User: How can an antibody cover a patch of helices and loops where greasy and polar side chains intermingle, burying the former without stranding the latter? My target is a DUF4911 domain-containing protein from Flavobacterium.

Target sequence: MNFYQLTILHKDSLHISTIQRFAHTYGAVYSAPTNNKDGITFEFEFPTYNQMKDFIAALDTLNPRLFSK

Starting Fv, numbered sequentially along each chain: VH: QVQLVQSGAEVKKPGSSVKVSCKASGGSIRNYAVGWVRQAPGQGLEWVGSVIVIFGTPNYARKFQGRVTITADKSSNIAYMELTSLRFEDTAVYYCARSKRFLSRDSSDLFFTDPKVWGQGTTVTVSS VL: QSALTQPPSASGSPGQSVTISCTGTYNDIGRYDVVSWYQQHAGKVPKLMIFEVNQRPSGVPDRFSGSKSGNTASLTVSGLQAEDEADYYCSSFASDDTPFVFGGGTKLTVL

Reply: It needs a close fit, with partners for any buried polar groups. All structures and binding effects here are computed, with nothing made or measured. The starting Fv, our initial parent sequence, has no reliably predicted placement on the target.

User: What does VH F55Q+R105F do?

Reply: This mutant is inferior by the score. CDR-H2 trades a ring for an amide, while CDR-H3 trades a positive charge for a ring. Neither version docks convincingly, so contacts cannot explain the difference.

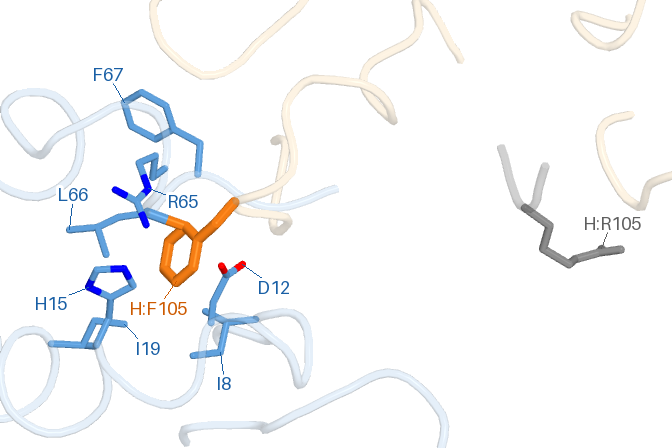
VH R105F, with the old binder overlaid on the new pose, near target His15, Leu66 and Phe67; close-ups show old side chains in gray, new ones in orange and target residues in blue. Here and below, any dashes link polar atoms that lie close in one sampled model; the text follows the consensus of the predictions, so the two can differ.

User: And VH F102R+L103Y?

Reply: The predicted effect is negative. CDR-H3 swaps two hydrophobic side chains for a charged one and a phenol, and its placement remains too uncertain to say why that hurts.

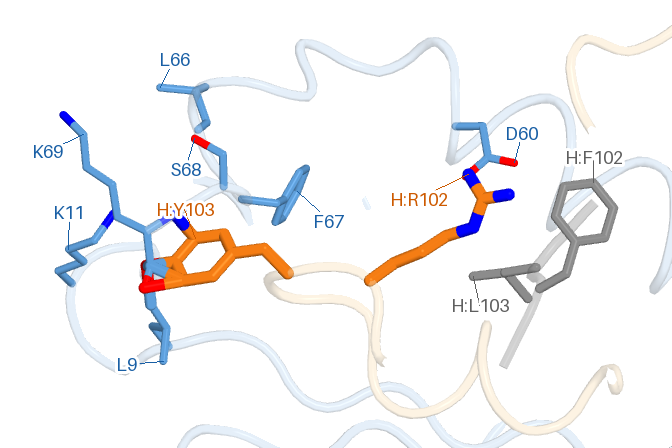
VH F102R+L103Y near target Asp60, Leu66 and Phe67, with the old binder overlaid on the new pose.

User: What about VH R101T+S107T?

Reply: The modelled interface improves, and this becomes the parent sequence. A credible pose emerges, with VH Thr101 hydrogen-bonding to target Asn63, backbone to backbone, and VH Thr107 grazing target Leu14. Replacing the long, charged arginine may let CDR-H3 approach, though the two edits are not separated.

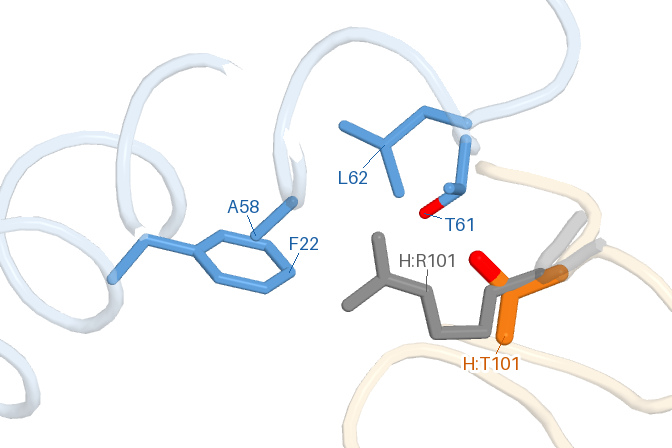
VH R101T beside target Phe22, Thr61 and Leu62.

User: How does VH F102P+R105H fare?

Reply: It is predicted to bind much more weakly, with no dependable pose. In the parent sequence, VH Phe102 only brushes target Asn63, and VH Arg105 skims target Leu14 and His15. With so little contact at stake, I suspect loop shape: proline restricts the backbone right beside the bonded VH Thr101.

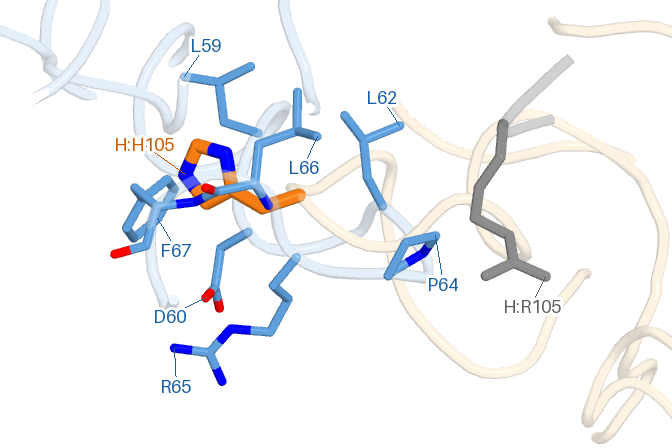
VH R105H near target Leu62, Pro64 and Arg65, with the mutant overlaid on the earlier pose.

User: What happens with VH R30N+F55L+T101I plus VL E52R?

Reply: The modelled interface deteriorates, and the docking becomes uncertain. Beforehand, VH Arg30 rests on target Tyr26, VH Phe55 on target Arg21 and Phe22, and both VH Thr101 and VL Glu52 hydrogen-bond to target Asn63. Shorter side chains could sacrifice packing, and arginine cannot replace glutamate as an acceptor, but no single edit can be blamed.

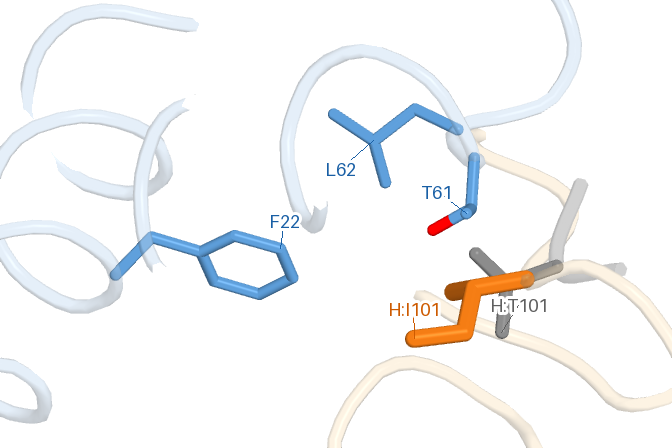
VH T101I beside target Phe22, Thr61 and Leu62.

User: And VH F55Y+T107N?

Reply: The predicted effect is strongly negative, leaving no trustworthy pose. Tyrosine adds a hydroxyl to the VH ring lying against target Arg21 and Phe22, where it may be awkward to bury. Asparagine replaces VH Thr107, which only skims target Leu14 but could influence loop shape.

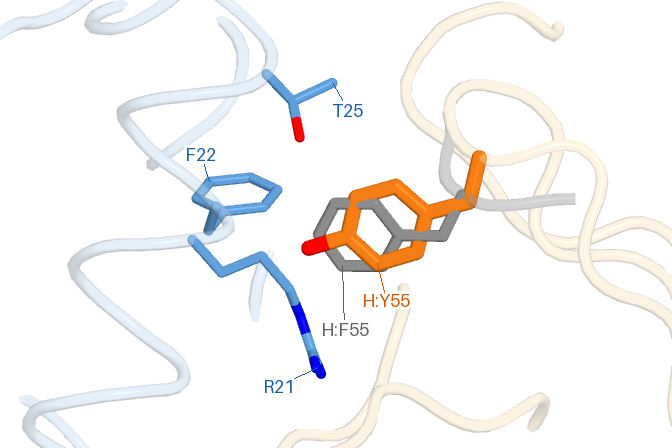
VH F55Y beside target Arg21, Phe22 and Thr25.

User: What of VH F55L+K100E+S104A+T107L?

Reply: By the score it is far inferior, and its placement is unresolved. The ring at VH 55 goes, and the charge reverses at VH Lys100, which lies against target Thr61 in the parent sequence. Either could matter more than the glancing contacts of VH Ser104 and Thr107 around target Leu14.

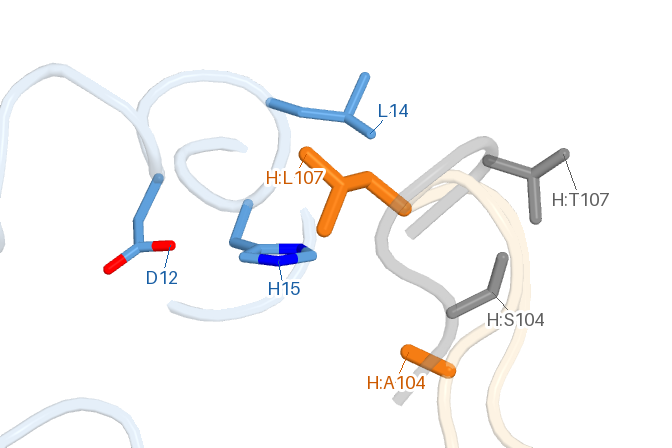
VH S104A+T107L near target Asp12, Leu14 and His15, with the mutant overlaid on the earlier pose.

User: What does VH T101I+L103I give?

Reply: This mutant is predicted to bind more tightly and takes over as the parent sequence. VH Ile101 keeps the backbone bond to target Asn63, adds one to Thr61 and presses against Leu62. VH Ile103, like the leucine before it, contacts target His15 and Leu66 and bonds to the Asn63 backbone. The new contacts suggest a benefit from replacing threonine's hydroxyl with hydrocarbon, though the edits come together.

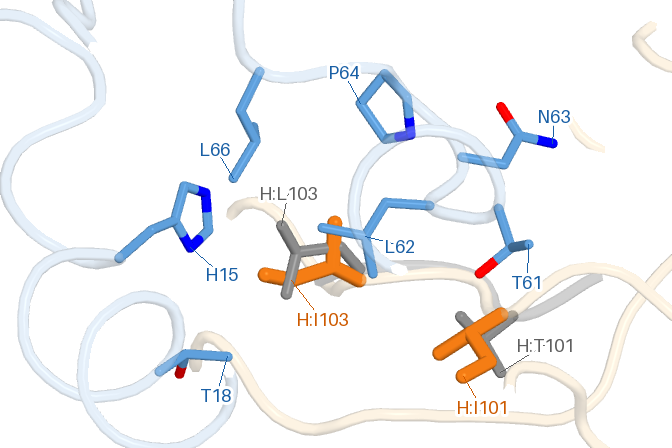
VH T101I+L103I among target His15, Thr61, Leu62, Asn63 and Leu66.

User: And VH I101L+I103L?

Reply: The modelled interface deteriorates sharply. The backbone bonds persist, VH Leu101 additionally reaches target Phe22, and VH Leu103 adds target Thr18 and Leu62. Elsewhere, VH Arg30 gains hydrogen bonds, but VH Ser108 loses its bonds to target His15 and Thr18, and VH Leu110 moves from target Phe22 to Thr18. Moving the side-chain branches may unsettle the rest of CDR-H3.

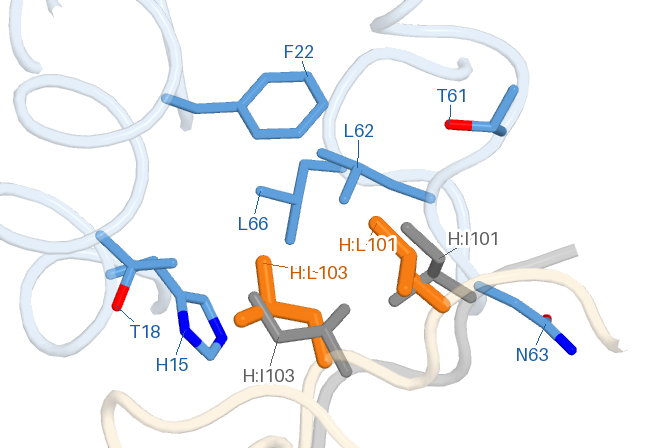
VH I101L+I103L among target His15, Thr18, Phe22, Leu62 and Leu66.

User: How about VH A33V+I52V+I101P+I103L?

Reply: It is superior by the score and becomes the parent sequence. VH Pro101, lacking a backbone NH, gives up the bond to target Thr61 but nestles against Thr61 and Leu62 and keeps the Asn63 bond. VH Leu103 adds packing on target Leu62 and Asn63. VH 33 and 52 make no lasting target contact before or after.

Nearby, VH Ile54 gains target Phe22, VH Arg30 bonds to target Tyr26, and VH Ser104 replaces Ser108 in bonding to target His15, while VH Asn31 loses a bond to target Thr61. Proline may brace the loop usefully, but its contribution is not isolated.

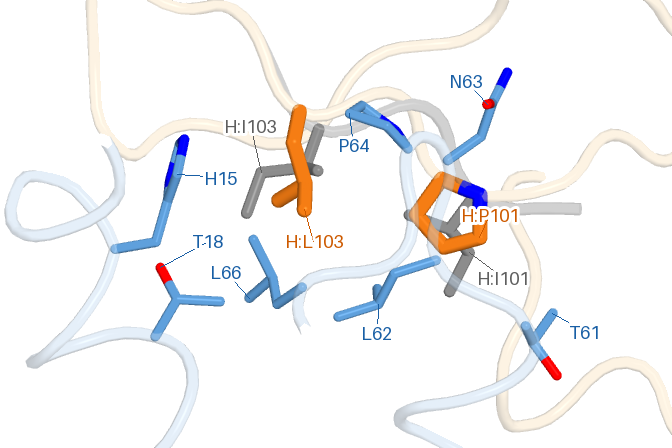
VH I101P+I103L among target His15, Thr61, Leu62, Asn63 and Leu66.

User: What is the effect of VH Y32W+I54V+D106P+T107S?

Reply: Much weaker binding is predicted. VH Ile54 spans target Phe22, Thr25 and Tyr26, whereas the shorter valine reaches only Phe22. VH Trp32 meets target Thr61 just as tyrosine does, and VH 106 and 107 remain peripheral. The bond from VH Ser104 to target His15 also disappears, so both lost packing and altered loop shape are plausible causes.

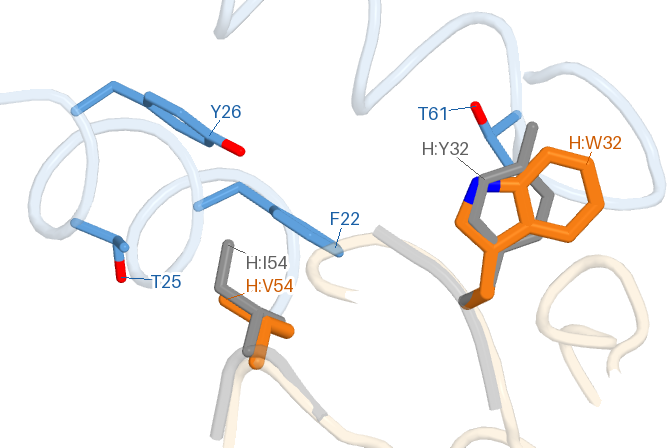
VH Y32W+I54V beside target Phe22, Thr25, Tyr26 and Thr61.

User: And VH Y32N+L103V+S104V+S108R?

Reply: The mutant is far inferior by the score, with no reliable docking. It shrinks VH Tyr32, which leans on target Thr61, and VH Leu103, which sits among target His15, Leu62, Asn63 and Leu66. It also enlarges VH Ser104 and Ser108, which form backbone-mediated bonds with target His15 and Thr18 respectively. Gaps and crowding could both contribute.

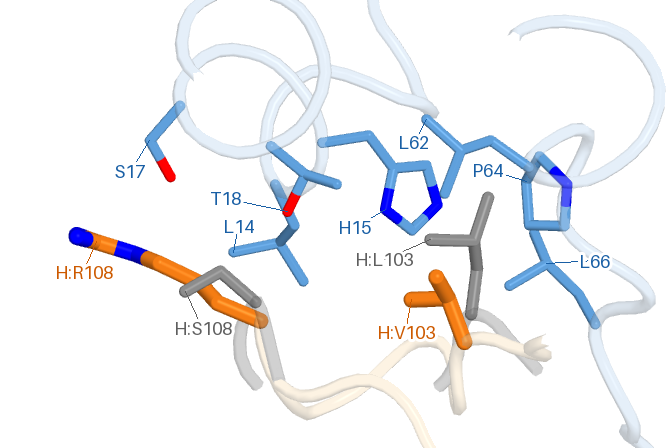
VH L103V+S108R near target His15, Thr18, Leu62 and Leu66.

User: What about VH I54L+R105L?

Reply: The predicted effect is markedly negative. VH Leu54 retains target Phe22, Thr25 and Tyr26, and VH 105 still only grazes the target. VH Ser108 takes over the bond to target His15 from Ser104, and VH Leu110 leaves target Thr18. These modest shifts do not clearly explain so large a drop.

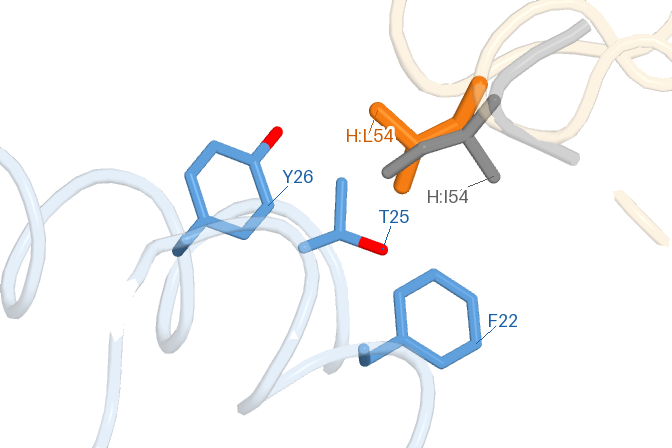
VH I54L beside target Phe22, Thr25 and Tyr26.

User: How does VH F55Y+K100L do?

Reply: The modelled interface deteriorates badly, and no convincing pose remains. Again a hydroxyl joins the ring facing target Arg21 and Phe22, while a branched, neutral leucine replaces the flexible lysine against target Thr61. Both mutants with VH Tyr55 lose their pose, which casts suspicion on it, although each has another edit.

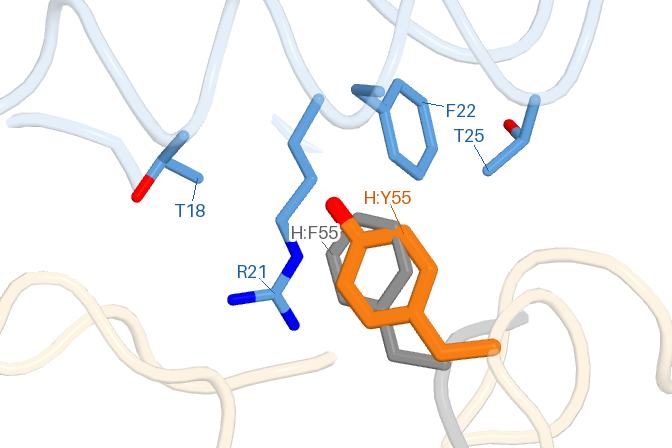
VH F55Y beside target Thr18, Arg21, Phe22 and Thr25.

User: And VH N31V+L110W?

Reply: It is predicted to bind far more weakly. VH Asn31 hydrogen-bonds to target Tyr26 and touches Ala58; valine cannot make that side-chain bond and lies against target Phe22 and Thr61 instead. VH Trp110 adds target Leu62 to leucine's contacts with Thr18 and Phe22. The pose shifts, perhaps to accommodate that bulk: VH Pro101 loses its bond to target Asn63, VH Ile54 leaves target Tyr26, and VH Arg105 approaches the likewise positive target Lys11.

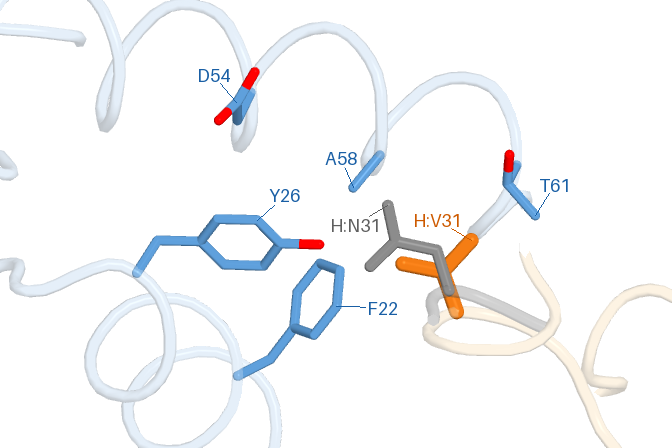
VH N31V near target Phe22, Tyr26, Ala58 and Thr61.

User: Which design comes out best overall?

Reply: The one carrying VH A33V+I52V+R101P+S107T relative to the start. It is far superior to that Fv by the score, though its interface is predicted with only moderate confidence.

Final sequence: VH: QVQLVQSGAEVKKPGSSVKVSCKASGGSIRNYVVGWVRQAPGQGLEWVGSVVVIFGTPNYARKFQGRVTITADKSSNIAYMELTSLRFEDTAVYYCARSKPFLSRDTSDLFFTDPKVWGQGTTVTVSS VL: QSALTQPPSASGSPGQSVTISCTGTYNDIGRYDVVSWYQQHAGKVPKLMIFEVNQRPSGVPDRFSGSKSGNTASLTVSGLQAEDEADYYCSSFASDDTPFVFGGGTKLTVL

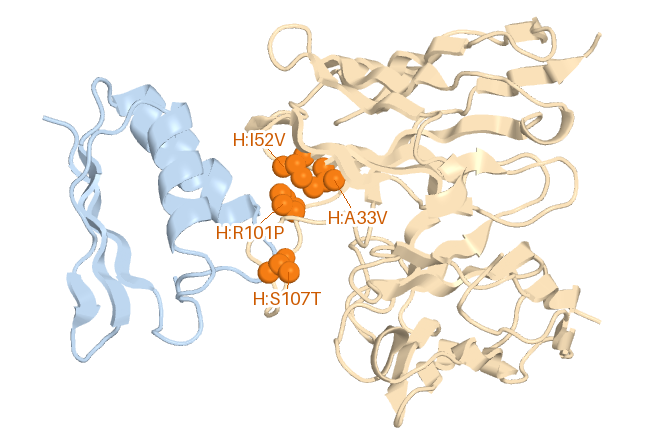
The final complex, with the target pale blue, the binder pale orange and side chains differing from the start as orange spheres.

User: So what does this target want from a binder?

Reply: The predictions favor a CDR-H3 that pairs its backbone with target Asn63 through VH 101 and 103. That goes with proline or isoleucine at VH 101, against target Leu62, and leucine or isoleucine at VH 103, against target His15 and Leu66; leucine at both fares poorly. Small serines at VH 104 and 108 bond to target His15 and Thr18, and VL Glu52 offers target Asn63 an acceptor.

Around target Phe22, they favor hydrophobic cover from VH Ile54, Phe55 and Leu110. VH Arg30 and Asn31 provide hydrogen bonds to target Tyr26, while VH Tyr32 and Lys100 pack against target Thr61.

The models argue against replacing VH Phe55, shortening VH 54 or 103, enlarging VH 108 or 110, putting proline at VH 102, or stripping the polar partners from target Tyr26 and Asn63. Since every mutant combines edits, each warning is an inference.